# Substitutions in a helical minibinder against SsrA-binding protein

The starting design was an 89-residue helical minibinder that lay against bacterial SsrA-binding protein through its third and fourth helices.

Target sequence: MAKPSKKENLEPGMTLIATNRRASFDYELGERFEAGLVLLGSEVKSLRSRAVGISEAWASIVQGEAYIEGMRISILDHAAYGHTQERRSRKLLLHRKEILALEKAIDRGGMTVVATRLYFRNGKAKIELAIARGKRKTDKREAIKDRDAAREAQILMREKNR

Starting sequence: EEEEAIEELLAILRRFRRDRPFRSAERFLAFFFRKHPDISRATLLFIWNEVAHRFRKELKKKGRLDRRYYRALIEFRHALFDIFRRFRR

This is the structural model for those sequences.
Amino acid sequence: MAKPSKKENLEPGMTLIATNRRASFDYELGERFEAGLVLLGSEVKSLRSRAVGISEAWASIVQGEAYIEGMRISILDHAAYGHTQERRSRKLLLHRKEILALEKAIDRGGMTVVATRLYFRNGKAKIELAIARGKRKTDKREAIKDRDAAREAQILMREKNR
Amino acid sequence: EEEEAIEELLAILRRFRRDRPFRSAERFLAFFFRKHPDISRATLLFIWNEVAHRFRKELKKKGRLDRRYYRALIEFRHALFDIFRRFRR
């Protein structure tokens, strides 16, 4: 019998900060990418205290630069600051070829890029991203369209193979 | 139903860009959730992804996809899910 799930087991040198546990429930997850994060010193402190949420975090590509949006980092001494600083846009550090791959995926209909894990690797904050396709569990029109397209393809195949 | 909700949110998003006060945008979004009281988080995520996709395409076609215009999208998403959480129990 296989051992219990190892969702919280990490590679050596990694310390898990947050997991998007709903990601596989909400999406079909595809290719994964590891990105660096450009953070303020106060935000790094918050990550060490795990005062962070990534369940609504997603990546955007604008003019060749990648950003993480919707990531909440609570500022530990923020009584004087507005709440929008907690969810500010943060630059992602990725290789150019990875940015191009993500942009291509985003430009396709129905695809997005979600955050799946946040962790320290060798003392540096990293975020795991996944190309994600929405699960359209309530859209019967999409299922009907897919069935009709398959039927039409079968009809065309029969006509050609006569 | 989902297509109707997508078009409703897209219309609100377009207006949000035009210097509307946050309070006014909040009222439109609250009305949206009263029209869709049983919307699940998964359904809202699907709707939002479609709204964001269509808005991104609109801006690309107009040559206006940059940080200024994307900022409205970011702020709208924050407001949308903040209000959703207040309507959910």
């Amino acid at each position: 019998m296989a051992k219990p799930s190892k969702k919280e087991n990490l590679e050596p040198g990694m310390t898990l900060i947050a997991t998007n546990r709903r990601a596989s429930f909400d999406y079909e997850l595809g290719e994964r990418f590891e990105a660096g994060l450009v953070l303020l010193g106060s935000e790094v402190k918050s990550l060490r205290s795990r005062a962070v949420g990534i369940s609504e975090a997603w990546a955007s590509i604008v003019q060749g630069e990648a950003y993480i949006e919707g990531m909440r980092i609570s500022i530990l001494d923020h009584a004087a600051y507005g709440h929008t600083q907690e969810r500010r846009s943060r630059k992602l550090l990725l290789h150019r070829k990875e940015i191009l791959a993500l942009e291509k995926a985003i430009d396709r209909g129905g695809m997005t890029v979600v955050a799946t894990r946040l962790y320290f690797r060798n003392g540096k904050a990293k975020i795991e991203l996944a190309i994600a396709r929405g699960k359209r569990k309530t859209d019967k029109r999409e299922a009907i369209k897919d069935r009709d397209a398959a039927r039409e393809a079968q009809i065309l195949m029969r006509e050609k193979n006569r | 139903e989902e297509e109707e909700a997508i078009e409703e949110l897209l219309a609100i998003l377009r207006r949000f860009r035009r210097d509307r006060p946050f309070r006014s945008a909040e009222r439109f979004l609250a009305f949206f959730f009263r029209k869709h009281p049983d919307i699940s988080r998964a359904t809202l995520l699907f709707i939002w992804n479609e709204v964001a996709h269509r808005f991104r395409k609109e801006l690309k076609k107009k040559g206006r996809l940059d940080r200024r215009y994307y900022r409205a999208l970011i702020e709208f998403r924050h407001a949308l899910f903040d209000i959703f959480r207040r309507f959910r129990r």

All structures were computed rather than measured, and each outcome is a prediction from the score of a modeled interface.

On helix 3, binder R41 and L45 met target D26, binder F46 rested on target R136, and binder R56 and K60 formed salt bridges with target D107. On helix 4, binder R67 and Y70 covered target V62, and binder R77 lay against target E56 and W58. Each design below was built from, and compared with, the best design so far, called the parent. All substitutions were in the binder.

## Design 1: T43E/F46Y/H78L

T43E/F46Y/H78L was superior to the starting design by the score. Binder T43 had lacked a steady partner, whereas E43 reached target K137. Y46 kept the phenylalanine's contact with target R136, added a hydrogen bond to it, and spread onto target G134 and K135. Position 78 moved from target R87 to W58, whose indole ring is a natural partner for leucine. The pose shifted, and no single substitution could be credited. All three were carried forward.

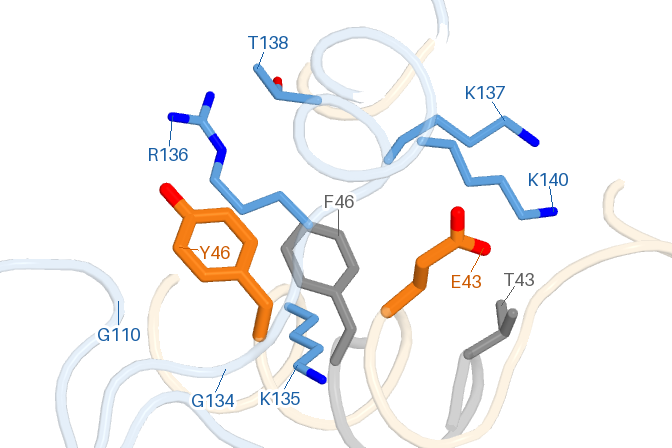
F46Y and T43E near target G134, K135, R136 and K137, with old side chains in gray, new ones in orange and target residues in blue. Here and below, any dashes link polar atoms that lie close in one sampled model; the text counts only contacts that most of the models share.

## Design 2: N49A/R77H

By the score, N49A/R77H was superior, and it became the parent. Binder N49 had touched target G110 and T112, while A49 touched only G110. A methyl group may fit more easily than an amide against a glycine's exposed backbone. H77 stayed on target W58, as the arginine had, and binder R56 gained a hydrogen bond to the backbone of target I106. Either substitution could have supplied the benefit.

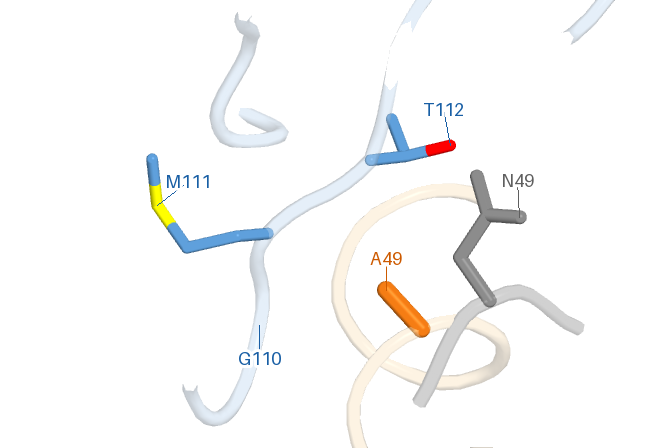
N49A beside target G110, M111 and T112.

## Design 3: E2I/L45S/R85K

E2I/L45S/R85K proved far inferior by the score and was dropped. In the parent, binder E2 and R85 formed salt bridges with target R136 and E56, respectively, and binder L45 lay against target D26 and Y27. The variant could not be placed reliably, so its contacts were unknown. Losing the charge at position 2 or the nonpolar bulk at 45 may have contributed.

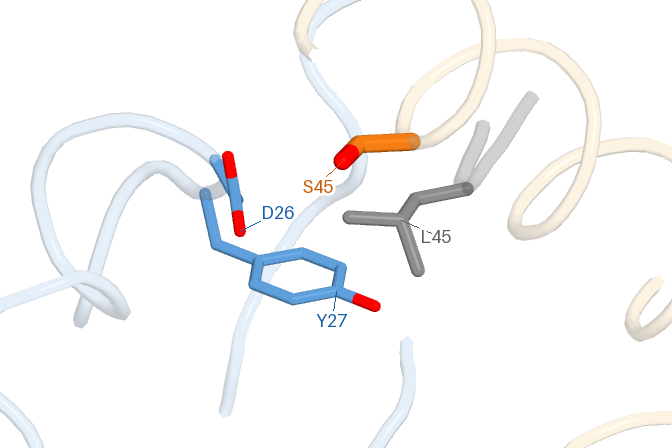
L45S beside target D26 and Y27.

## Design 4: R41K

R41K was inferior by the score, and the parent was retained. Binder R41 had formed salt bridges with target D26 and E56 and a hydrogen bond to the backbone of target S55. K41 kept only the hydrogen bond. Because the charge was unchanged, the cost probably reflected the loss of arginine's reach and broad guanidinium group, which can engage several partners at once.

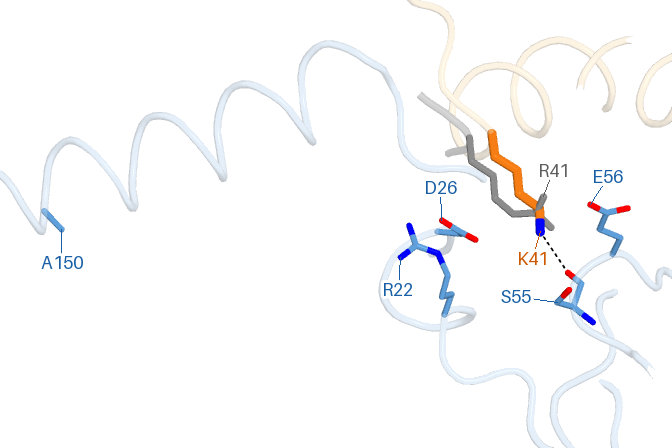
R41K among target R22, D26, S55 and E56.

## Design 5: E50H

The single substitution E50H gave a design far inferior by the score, and it was not kept. Like the glutamate, H50 hydrogen-bonded to the backbone of target G110, and it added packing against target G109 and G110. However, the pose shifted, and binder L45 and I74 lost contact with target D26 and W58, respectively. The ring may have been accommodated at the expense of contacts elsewhere.

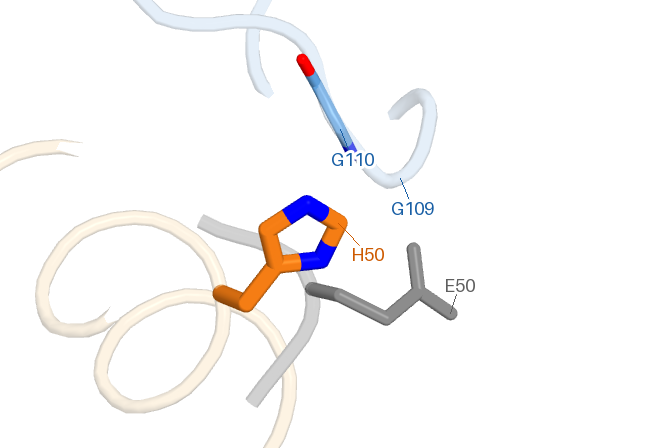
E50H beside target G109 and G110.

## Design 6: L45I/K60S

L45I/K60S was far inferior to the parent by the score and was discarded. Binder I45 held on to target Y27 but lost the leucine's contact with target D26, perhaps because isoleucine branches closer to the backbone. S60, short and neutral, could not replace the lysine's salt bridge with target D107. Either loss could have mattered.

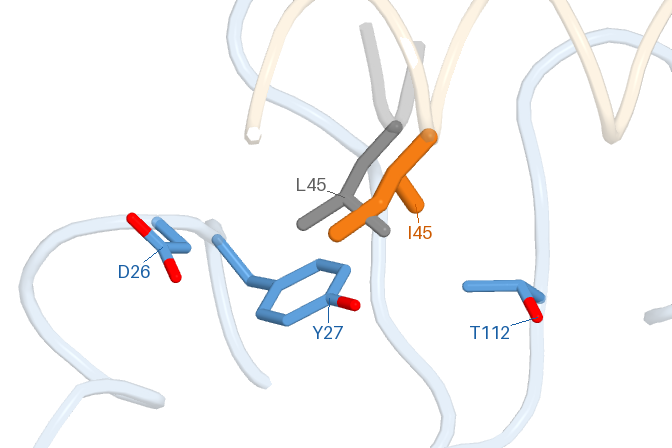
L45I near target D26, Y27 and T112.

## Design 7: Y46S

With Y46S alone, the design was far inferior by the score, so the tyrosine stayed. Binder Y46 had lain across target G134 and R136, and the serine variant had no dependable pose. Serine retains a hydroxyl but has neither the ring nor its reach, which suggests that the broad aromatic surface helped to anchor helix 3.

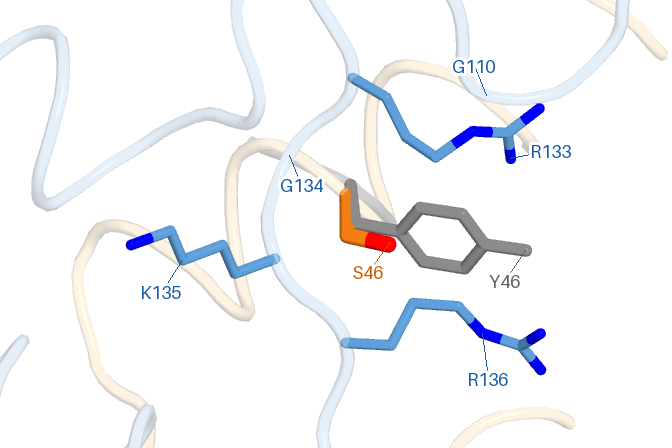
Y46S laid onto the parent's pose, with target G110, R133, G134, K135 and R136.

## Design 8: E50L/L78F

By the score, E50L/L78F was far inferior, leaving the parent in place. Binder E50 had hydrogen-bonded to the backbone of target G110, and binder L78 had rested on target W58. No trustworthy arrangement emerged for the variant. A leucine side chain cannot form that hydrogen bond, and phenylalanine may have been too bulky beside the tryptophan, but the two effects were not separated.

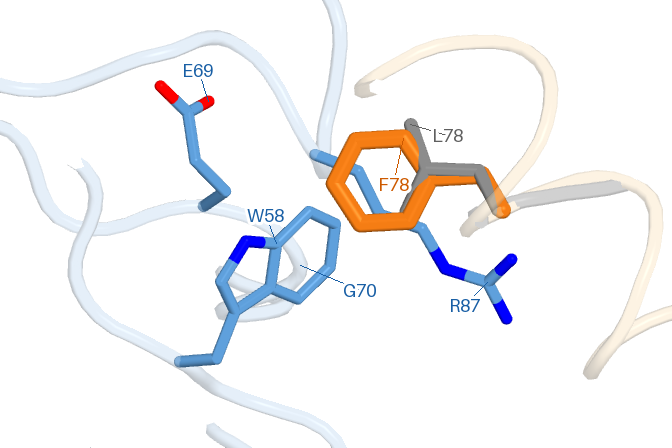
L78F laid onto the parent's pose, with target W58, E69, G70 and R87.

## Design 9: A42S

A42S was superior by the score and was carried forward. Binder S42 preserved the alanine's contact with target D26 and also reached target K135, forming a hydrogen bond to its backbone. A hydroxyl that added a polar contact with little bulk was the likely benefit. Binder R56 lost its hydrogen bond to target I106, so that bond was apparently dispensable here.

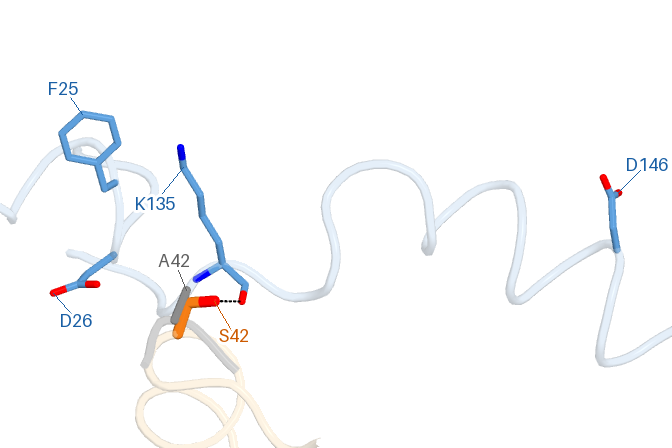
A42S near target F25, D26 and K135.

## Design 10: H53W

H53W turned out far inferior by the score and was rejected. Binder W53 touched target D107 and G109, as the histidine had, and even added a hydrogen bond to the D107 backbone. Yet the pose shifted, and binder R67 lost its hydrogen bond to target Q63. The large indole may have fitted only by displacing the binder.

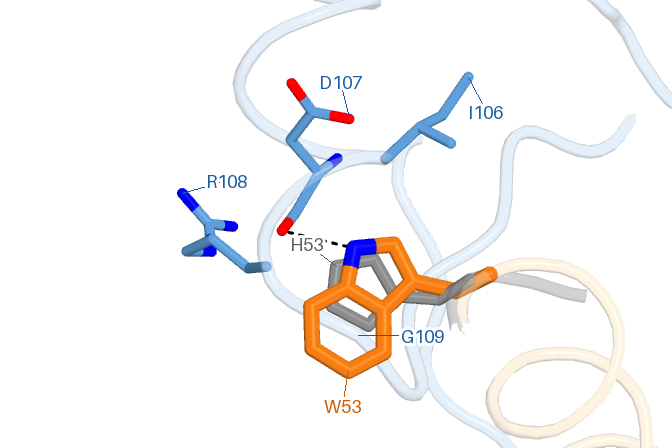
H53W beside target I106, D107, R108 and G109.

## Design 11: R41K/A49S/R56K

The combination R41K/A49S/R56K was far inferior by the score and was set aside. Binder K41 kept the salt bridge with target D26 and added one with target E56. S49 remained on target G110, and K56, like the arginine before it, only grazed target I106. These contacts did not explain the large decline, although R41K alone had already been unfavorable.

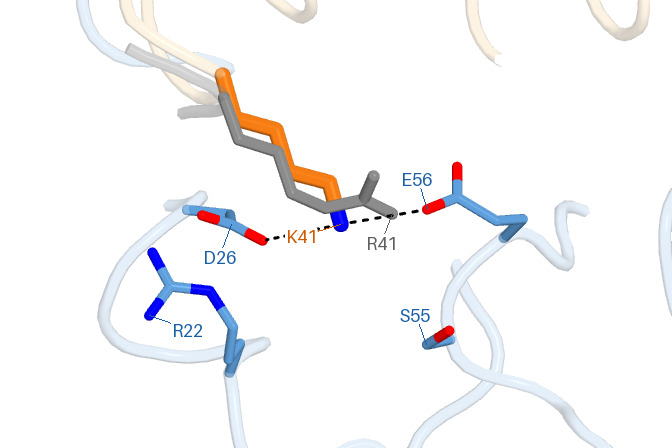
R41K with target R22, D26, S55 and E56.

## Design 12: D38M/S42G/H53A

D38M/S42G/H53A was superior by the score and became the parent. Binder M38 brushed target K137, where the aspartate had made no steady contact. G42 gave up the serine's hydrogen bond to target K135, and A53 only skimmed target D107 and G109, on which the histidine had rested.

The gains appeared elsewhere: binder A49 reached target M111, and binder R56 bonded to the backbone of target I106 and formed a salt bridge with target D107. Smaller side chains may have let helix 3 settle more favorably, though none of these substitutions was tested alone.

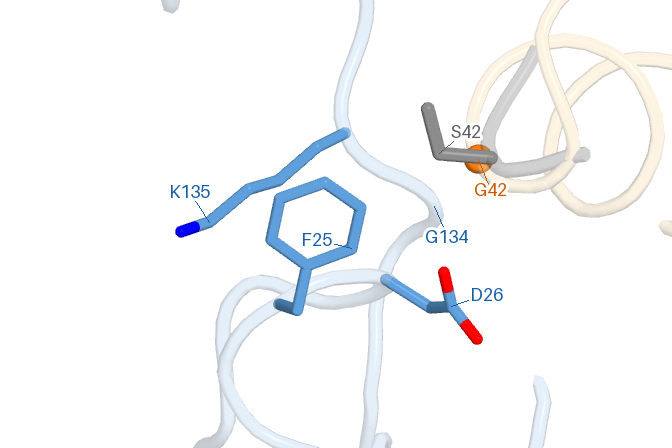
S42G near target F25, D26, G134 and K135.

## Design 13: E43R/Y70A/R85Y

Relative to the parent, E43R/Y70A/R85Y was far inferior by the score, and it was dropped. Binder E43 had engaged target K135, R136 and K137, whereas R43 found no steady partner, plausibly because this basic stretch repelled it. A70 lost the tyrosine's packing against target V62, and Y85 lost the arginine's salt bridge with target E56. The pose also shifted, and the decline could not be assigned to one site.

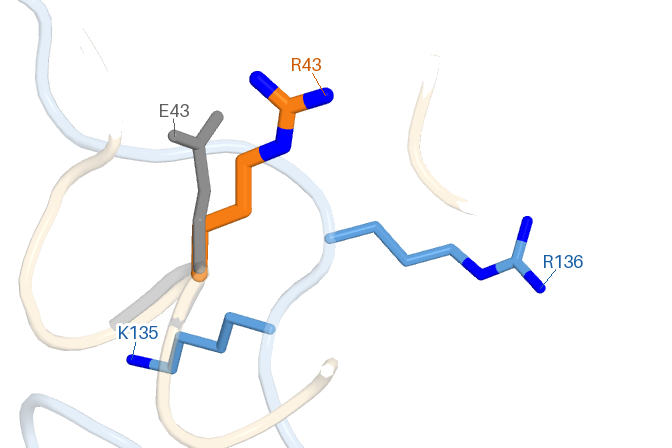
E43R near target K135 and R136, with the parent laid onto the new pose.

## Design 14: A49R/R67K/H77S

A49R/R67K/H77S was far inferior by the score and was not retained. In the parent, binder A49 sat against target G110 and M111, binder R67 engaged target V62 and Q63, and binder H77 lay on target W58. The variant's placement was too uncertain to assign contacts. Crowding at position 49 and removal of the ring at 77 were both plausible causes.

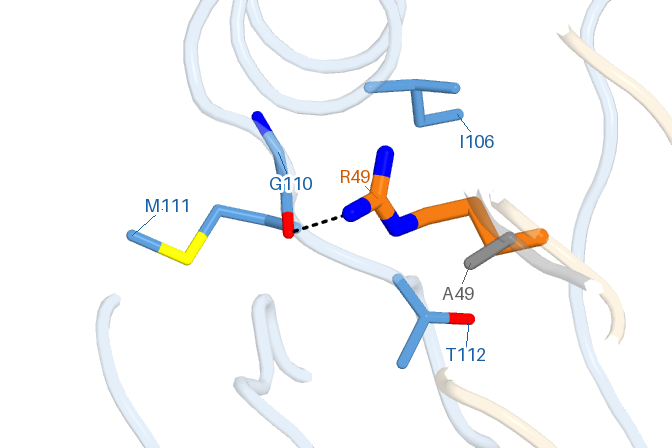
A49R near target I106, G110, M111 and T112.

## Design 15: E43D/A49T/Y70S

By the score, E43D/A49T/Y70S was far inferior, and the parent stood. Binder D43 formed a salt bridge with target R136 but lost the glutamate's hydrogen bonds to the backbone of target K135 and K137, suggesting that charge alone was insufficient. In the shifted pose, position 49 moved from target G110 and M111 to T112, and S70 scarcely reached target V62, which the tyrosine had covered. Any of these changes could have contributed.

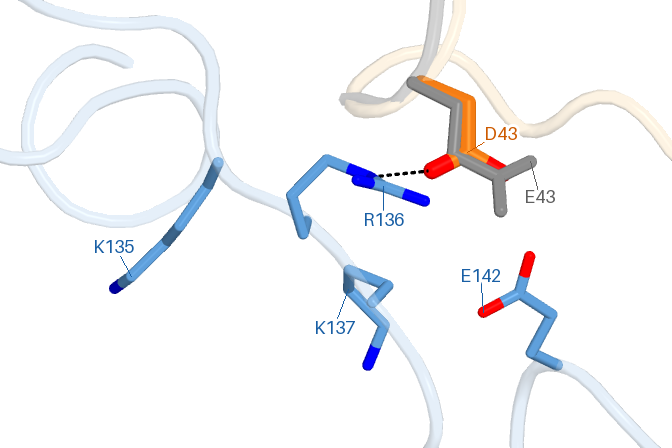
E43D near target K135, R136 and K137, with the parent laid onto the new pose.

## Design 16: A52Q

A52Q came out inferior by the score and was not kept. Neither alanine nor glutamine made steady contact with the target. Binder R56 lost its hydrogen bond to target I106, but the same loss had accompanied an improvement in design 9, so the contacts offered no clear explanation.

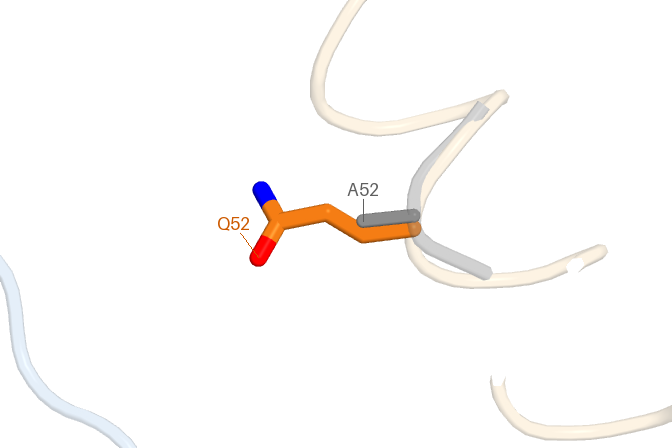
A52Q, with no target residue close enough to be drawn.

## Design 17: E26K

E26K, on binder helix 2, was inferior by the score and was discarded. The position had no steady target contact before or after. The charge reversal may have affected the binder's own fold or its overall electrostatics, but the contacts did not account for the result.

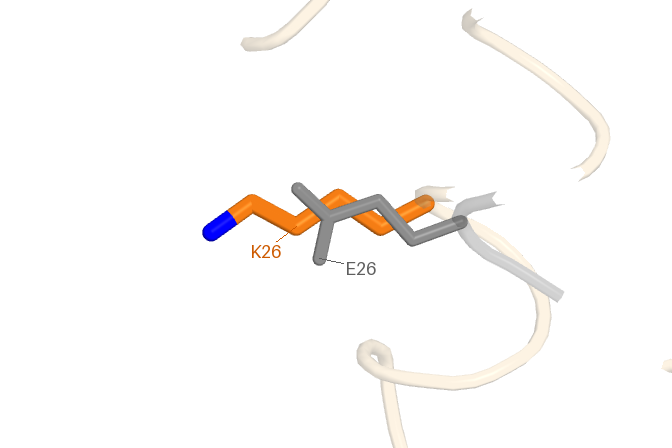
E26K, with no target residue near enough to be shown.

## Design 18: E2Q/R41K/A53R

E2Q/R41K/A53R was inferior by the score, so the parent was retained. Binder Q2 exchanged the glutamate's salt bridge with target R136 for a hydrogen bond to the backbone of target K137. K41 kept the salt bridge with target D26, and R53 lay against target D107, which the alanine had only brushed. Elsewhere, the backbone hydrogen bond with target K135 passed from binder E43 to G42. R41K may again have contributed, but its share was not isolated.

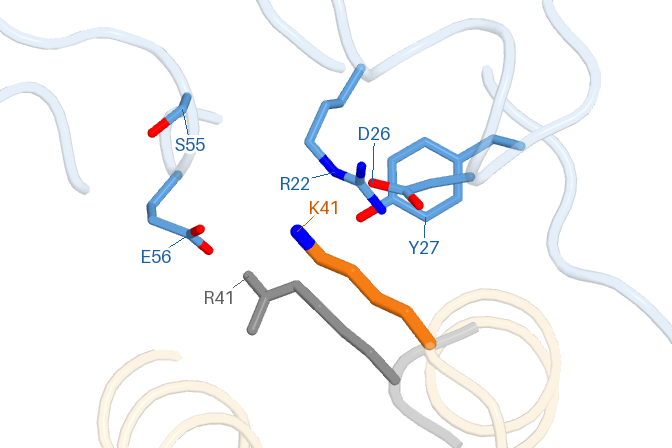
R41K among target R22, D26, Y27, S55 and E56.

## The final design

Design 12 was the best overall. It was far superior to the start by the score, and its interface was predicted with confidence. Relative to the starting sequence, it carried D38M/A42G/T43E/F46Y/N49A/H53A/R77H/H78L.

Final sequence: EEEEAIEELLAILRRFRRDRPFRSAERFLAFFFRKHPMISRGELLYIWAEVAARFRKELKKKGRLDRRYYRALIEFHLALFDIFRRFRR

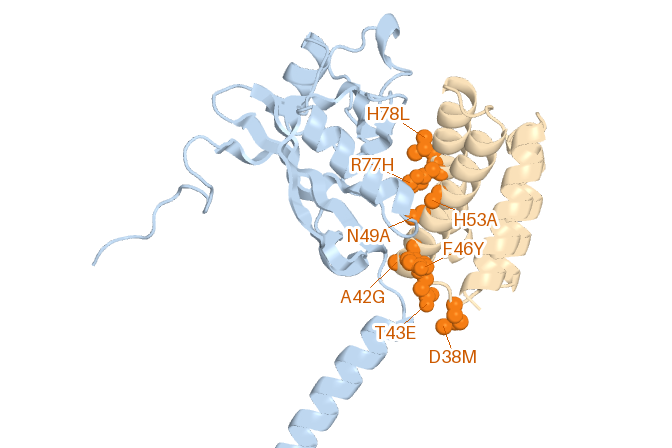
The whole final complex, with the target in pale blue, the binder in pale orange and the side chains that differ from the start as orange spheres.

## What the predictions favor for this target

The predictions favored a helix 3 that matched the target's basic K135 to K137 stretch, with glutamate at binder position 43 and an aromatic ring, here tyrosine, at 46, supported by binder E2. Around target D26 and Y27, they favored arginine at binder position 41 and leucine at 45. Small residues suited the places where the helix ran close to the target: serine or glycine at 42, and alanine at 49 and 53. Binder E50 bonded to the backbone of target G110, while binder R56 and K60 complemented target D107.

On helix 4, the favored arrangement set binder I74, H77 and L78 against target W58, binder R67 and Y70 over target V62, and binder R85 opposite target E56. The evidence here was less direct, because this helix was changed only in combined designs.

Single substitutions argued against lysine at binder position 41, serine at 46, histidine at 50 and tryptophan at 53, and also against A52Q and E26K, which lacked steady target contacts. Combined designs cautioned, less firmly, against enlarging A49, shrinking Y70, and shortening E43 or reversing its charge. Bulky rings that gained local contacts along target D107 to G110 but shifted the whole binder were strongly disfavored.